# Substitutions in a minibinder against a Spirochaetales nitroreductase family protein

Target sequence: MNSFIQLILNRRTCRAFSEKDVCESDVKQILDCALSSPSGMNLQTWSFIAIMNREKIQQLAQAVKKALNRDENYNMYNPSVLILTTNDKESRFREVDNACAMENIYLSCEALGLGCVWINQLKDCYDVPEVRKILTELGVPENHGVYGSAAIGYKLQESSPKQIKATYKIVK

Starting binder: GFPEPTPKDIETLQKMQEMYRRRVAAKAAGLPPPEFPDPEGDPDEDAARLARYTATVAKALGR

Co-folded model of the target and the binder:
Amino acid sequence: MNSFIQLILNRRTCRAFSEKDVCESDVKQILDCALSSPSGMNLQTWSFIAIMNREKIQQLAQAVKKALNRDENYNMYNPSVLILTTNDKESRFREVDNACAMENIYLSCEALGLGCVWINQLKDCYDVPEVRKILTELGVPENHGVYGSAAIGYKLQESSPKQIKATYKIVK
Amino acid sequence: GFPEPTPKDIETLQKMQEMYRRRVAAKAAGLPPPEFPDPEGDPDEDAARLARYTATVAKALGR
């Protein structure tokens, strides 16, 4: 089995990140992988914003916590980097396109030995006034929603094999 | 290999251990587990995840 297929099979969500910071050059590689993802009609109406400032990440996390009434410990797992994947609210491809990009973010993180978790809460609150204000300050376009975010950092815990619950059929 | 975890890293590991402990306890009591805020949170994997975090925390504290 080749090393690329093995990487895909081994990828797992990581929810425990070191306080150590991920370097900008790794973040740039991850962003290049996200930009290379397929999109509906190749429209690429998405945007990607990498936040490498922990204080700004926590400012956003606290606004989401308040907007969605999450428990007191909600902090998006306190990552070194948060990548927002945004898209035009009127795009019919907005969620599918951004899911493709999120998977390439996951895979590129795995290739770099980094942990990644998909943060899904912004989809439900990106237009709550306090949340939107922060998103605008971070550079999210006014006509965009957030349809997936990646929290990224150095792993503190090794992942285990995925429990497979579905199956496939081959028709000849 | 990563370098040995810092005291703050150990706190992070302990928070994750506690989260999985609560999820396993809820299932044992016949209660719904606390929601994961993110995808790939499979309740069927919680006991195994708790066991791995417990081992990782024990190792970090024994150094």

All structures and binding effects described here are predicted by computation rather than measured in a laboratory.

## Pro37Trp

What happens when the binder's loop residue Pro37, which lies against the target's Tyr74 and Tyr77 and hydrogen-bonds to Gln121 through its backbone, becomes tryptophan?

Predicted affinity rises, and this variant becomes the parent. Trp37 meets the target's Trp118 and Asn120. A broad ring able to donate a hydrogen bond may suit this aromatic and polar region, though contacts elsewhere shift too, leaving the cause uncertain.

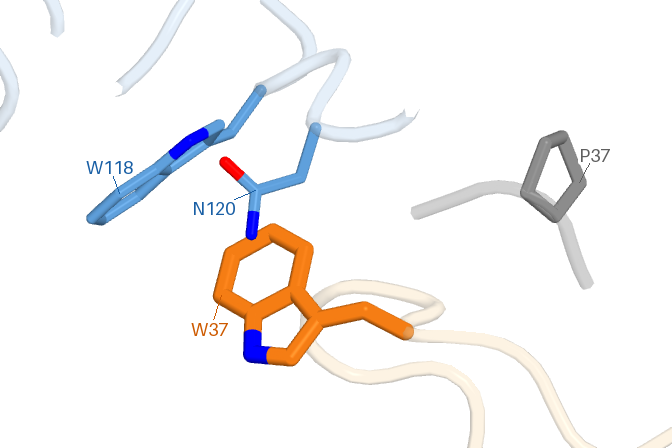
Pro37Trp near target Trp118 and Asn120, with the old binder overlaid on the new pose, the old side chain gray, the new one orange and target residues blue. In every panel, a dashed line is a polar contact in that particular model; the text follows the consensus of the predictions, so the two can differ.

## Gly41Gln

The binder's Gly41 only grazes the target's Arg15. Is there room for glutamine in this loop?

The variant scores below the parent. Gln41 gains no real contact, while binder residues Phe36 and Trp37 lose touch with the target's Arg70 and Asn120, respectively. The loop may need glycine's backbone freedom.

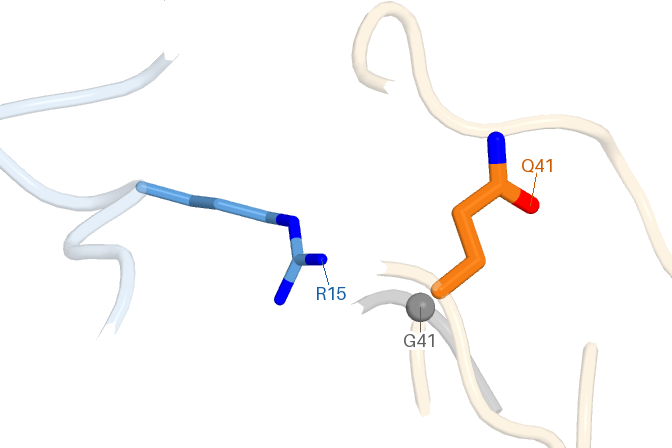
Gly41Gln beside target Arg15.

## Arg22Thr

Does it matter if Arg22, in the binder's first helix and just brushing the target's Asn73, shrinks to threonine?

Predicted affinity holds level, so arginine stays. Thr22 makes no lasting contact, and the position appears peripheral.

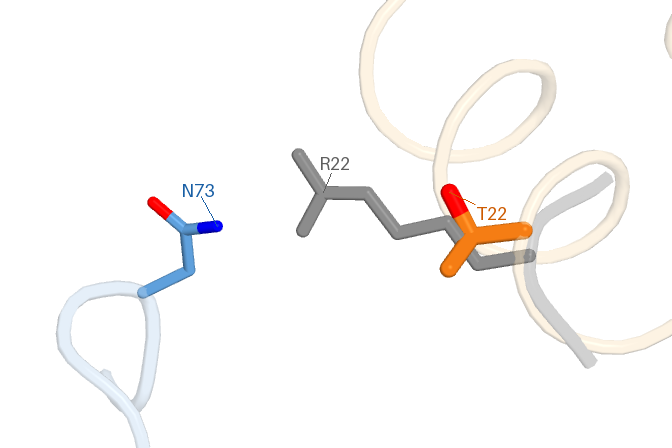
Arg22Thr near target Asn73.

## Arg49Glu

In the binder's second helix, Arg49 sits close to the target's Arg12 and Arg15. What does reversing its charge do?

This variant scores above the parent and replaces it. Glu49 hydrogen-bonds to the target's Ser160, and among other shifts the binder's Glu35 forms a salt bridge with Arg70. Relief of repulsion between positive charges is the likely benefit.

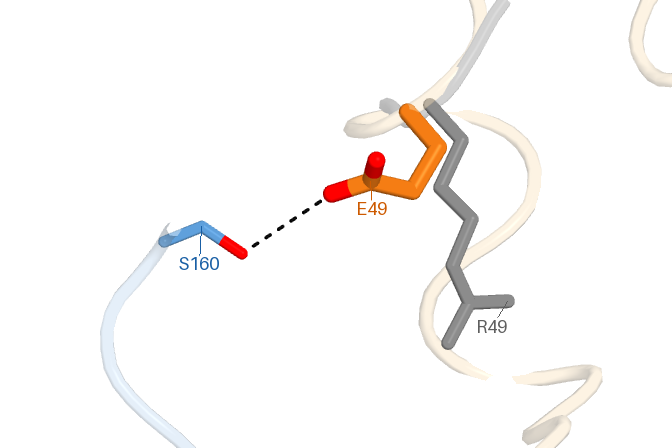
Arg49Glu with target Ser160.

## Pro39Met

How does methionine fare in place of the binder's Pro39, a loop residue resting against the target's Trp118 and Asn120?

Predicted affinity rises, and Met39 is carried forward. It keeps both contacts and adds a backbone-to-backbone hydrogen bond with Trp118, in a target strand. Proline has no amide hydrogen to donate, so replacing it plausibly permits this pairing.

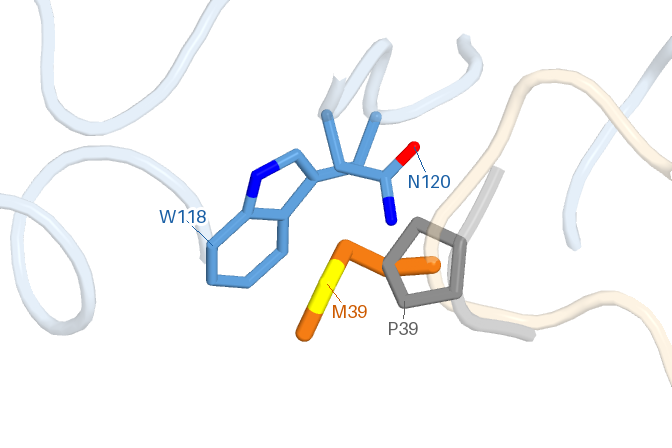
Pro39Met against target Trp118 and Asn120.

## Glu35Asp

The binder's loop residue Glu35 pairs with the target's Arg70. Can the shorter aspartate stand in?

The variant scores about level with the parent and is not kept. Asp35 scarcely reaches Arg70, suggesting that this salt bridge contributes little.

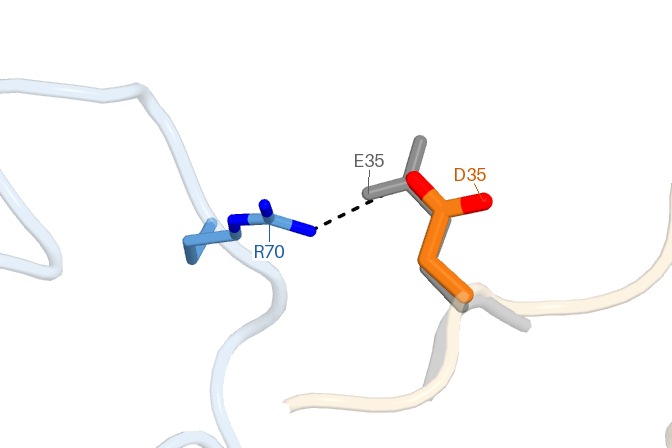
Glu35Asp near target Arg70.

## Phe2Leu

Near the binder's N-terminus, Phe2 leans on the target's Lys155 and Leu156. What if it becomes leucine?

Predicted affinity is essentially unchanged, and Phe2 remains. Leu2 keeps those neighbours and also touches Gln157 and Glu158, so wider contact need not mean a better design.

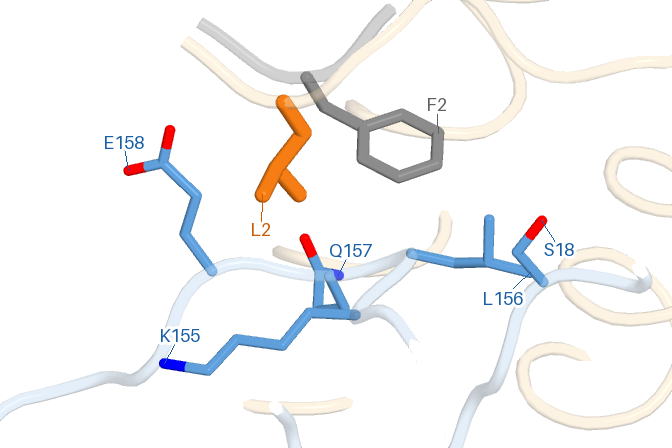
Phe2Leu among target Ser18 and Lys155 through Glu158.

## Trp37His

In the current parent, Trp37 lies along the target's loop from Asn73 to Tyr77 and hydrogen-bonds to Asp71, with backbone bonds to Tyr77 and Gln121. How does histidine compare?

The two score about alike, and tryptophan stays. His37 retains the backbone bonds and touches the target's Tyr74, Met76 and Tyr77, also hydrogen-bonding to the backbones of the latter two. Its polar ring may thereby make up for its smaller surface.

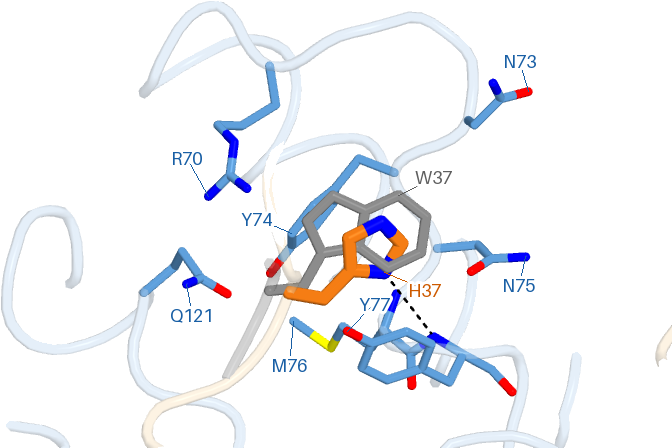
Trp37His with target Arg70, Asn73 through Tyr77, and Gln121.

## Phe36Val

The binder's Phe36, in the same loop, now rests on the target's Arg15. What follows from substituting valine?

Predicted affinity falls. Val36 loses that contact and only skims the target's Arg70, Tyr77 and Gln121. It is probably too short to cover the arginine side chain.

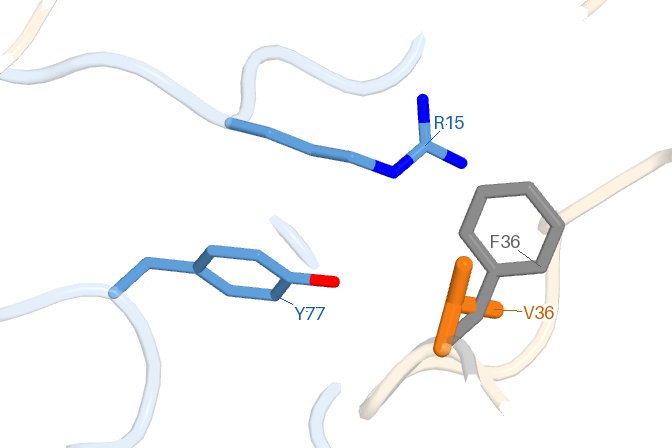
Phe36Val near target Arg15 and Tyr77.

## Phe36Leu

And if leucine takes over from the binder's Phe36 against the target's Arg15?

This variant roughly matches the parent, which is retained. Leu36 preserves the contact, suggesting that nonpolar reach matters more here than an aromatic ring.

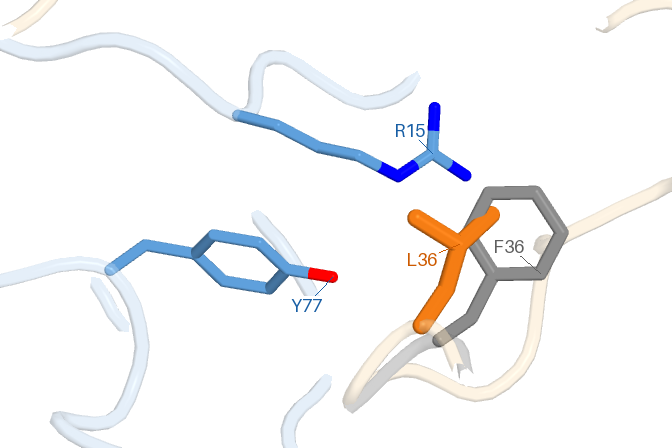
Phe36Leu near target Arg15 and Tyr77.

## Glu40Asn

The binder's loop residue Glu40 forms salt bridges with the target's Arg11 and Lys162 and hydrogen-bonds to both the side chain and backbone of Thr13. What does asparagine do there?

It scores below the parent. Asn40 trades the whole network for a hydrogen bond to the target's Tyr106. A shorter, neutral amide seems a poor match for this positively charged site.

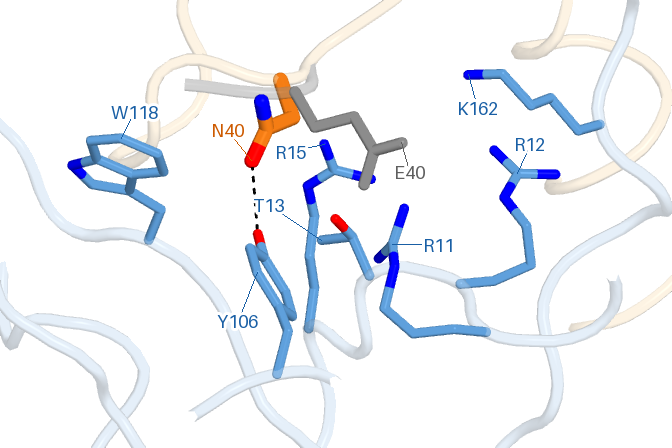
Glu40Asn among target Arg11, Arg12, Thr13, Arg15, Tyr106, Trp118 and Lys162.

## Asp44Ser

Asp44, in the binder's second helix, makes a salt bridge with the target's Lys165. How does serine compare?

Predicted affinity hardly moves, and Asp44 is kept. Ser44 hydrogen-bonds to the target's Gln163 and Lys165. Either these bonds compensate, or the salt bridge is worth little.

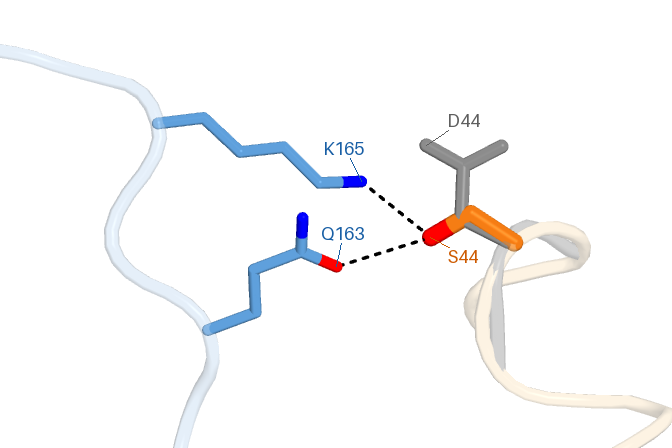
Asp44Ser with target Gln163 and Lys165.

## Phe2Pro

What about proline for the binder's Phe2, which lies against the target's Lys155 and Leu156?

The variant scores on a par with the parent and is set aside. Pro2 has only glancing contact with Lys155, so packing at this terminus looks dispensable.

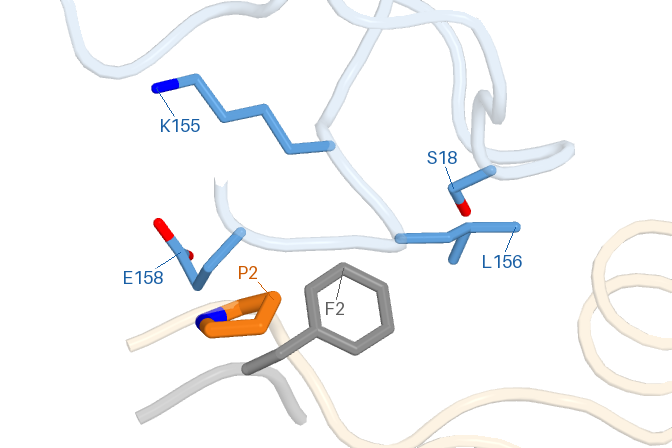
Phe2Pro near target Ser18, Lys155, Leu156 and Glu158.

## Phe36Asn

Can polar asparagine replace the binder's Phe36 on the target's Arg15?

Predicted affinity falls. Asn36 leaves Arg15 and makes a backbone hydrogen bond to the target's Arg70, while the binder's Trp37 loses its backbone bond to Tyr77. Together with valine and leucine, this points to a need for a sizeable nonpolar side chain.

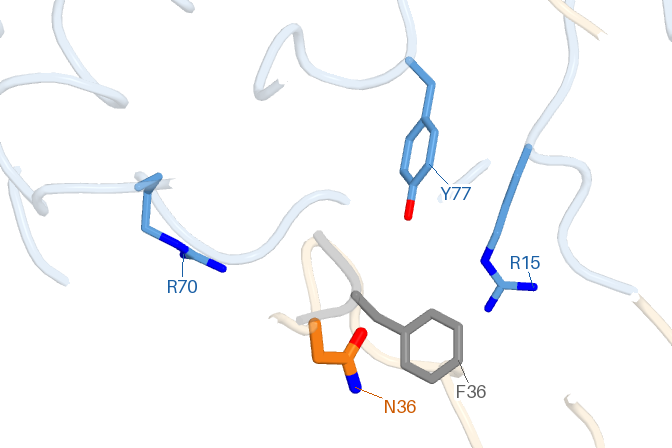
Phe36Asn near target Arg15, Arg70 and Tyr77.

## Phe2Glu

Suppose the binder's Phe2, beside the target's Lys155 and Leu156, becomes glutamate. Does charge matter here?

There is no appreciable change in predicted affinity, and the parent stands. Glu2 gives up the packing and approaches the target's like-charged Glu158. A mobile terminus could explain such tolerance.

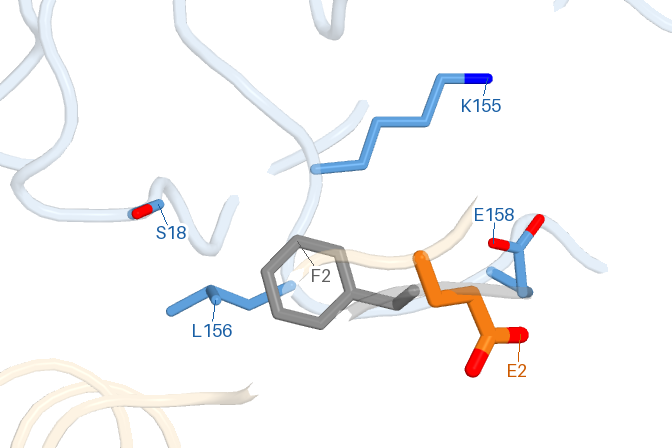
Phe2Glu near target Ser18, Lys155, Leu156 and Glu158.

## Trp37Phe

The binder's Trp37 spans the target's Asn73 to Tyr77 and hydrogen-bonds to Asp71. Will phenylalanine serve?

This variant scores below the parent. The pose shifts, and Phe37 lies against the target's Arg15 instead. The binder's Phe36 loses that arginine, and Asp38 loses its packing with the target's Tyr77 and Val117. Since the smaller histidine is tolerated, the missing feature is probably a ring nitrogen that can hydrogen-bond.

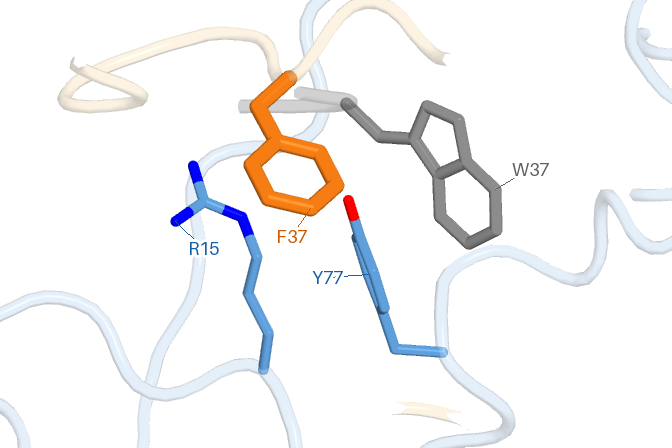
Trp37Phe near target Arg15 and Tyr77, with the old binder overlaid on the new pose.

## Asp9Asn

Asp9, in the binder's first helix, touches the target's Leu156 and hydrogen-bonds to Ser18 and the backbone of Glu19, close to that glutamate's negative charge. What does neutralizing Asp9 do?

Predicted affinity stays about the same, so aspartate remains. Asn9 keeps the hydrogen bonds and packing without the like-charge pairing, although the binder's Thr6 loses its packing against Glu19. The repulsion may be mild.

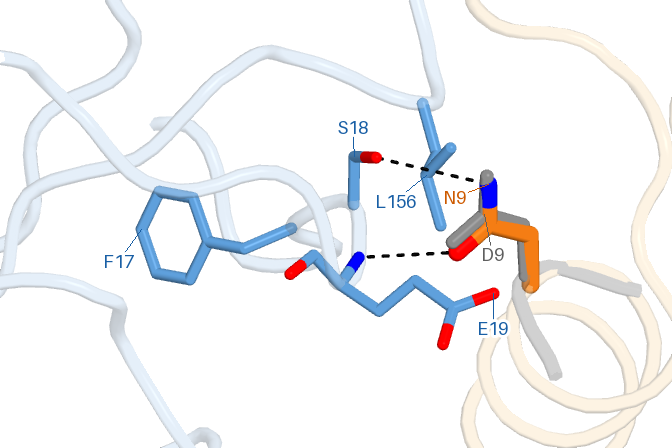
Asp9Asn with target Phe17, Ser18, Glu19 and Leu156.

## Asp44Lys

What if the binder's Asp44, salt-bridged to the target's Lys165, becomes a lysine itself?

The variant scores much like the parent and is not adopted. Lys44 puts two positive charges close together with no evident penalty. Along with the serine result, this suggests that the salt bridge matters little, perhaps because flexible lysines can turn toward solvent.

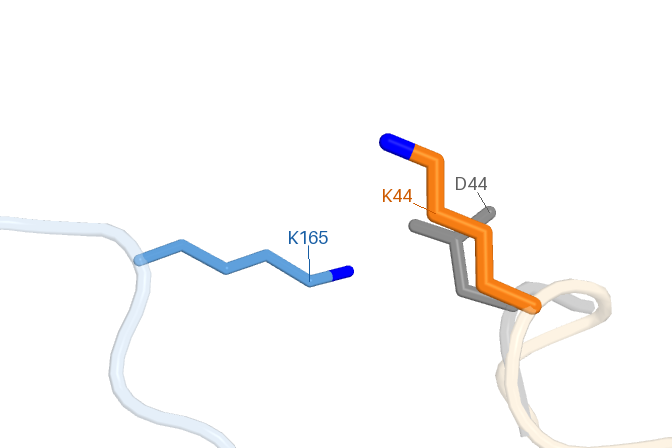
Asp44Lys beside target Lys165.

## What the predictions favor

The best design carries Pro37Trp/Pro39Met/Arg49Glu. It scores far above the starting binder, and its interface is predicted with confidence.

Final binder: GFPEPTPKDIETLQKMQEMYRRRVAAKAAGLPPPEFWDMEGDPDEDAAELARYTATVAKALGR

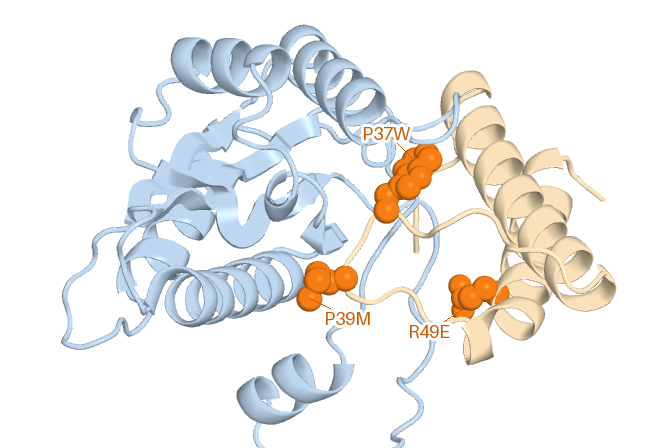
The whole final complex, with the target pale blue, the binder pale orange and the side chains that differ from the start as orange spheres.

The predictions place the most sensitive positions in the binder's loop from 36 to 41. They favor phenylalanine or leucine at 36 to cover the target's Arg15, and a hydrogen-bonding ring, tryptophan or histidine, at 37 along the loop around Tyr77. Methionine suits 39, where the backbone pairs with the target's Trp118. Glutamate is preferred at 40, facing Arg11, Thr13 and Lys162, and glycine at 41. The binder's Asp38 also bridges to Arg15, but is untested.

In the second helix, glutamate is favored over arginine at 49, apparently because of the target's nearby arginines. Binder positions 2, 9, 22, 35 and 44 tolerate the substitutions tried, even when a salt bridge or packing contact disappears.

The choices to avoid, by these predictions, are a short or polar side chain at 36, phenylalanine or proline at 37, proline at 39, loss of the acid at 40, glutamine at 41 and a positive charge at 49.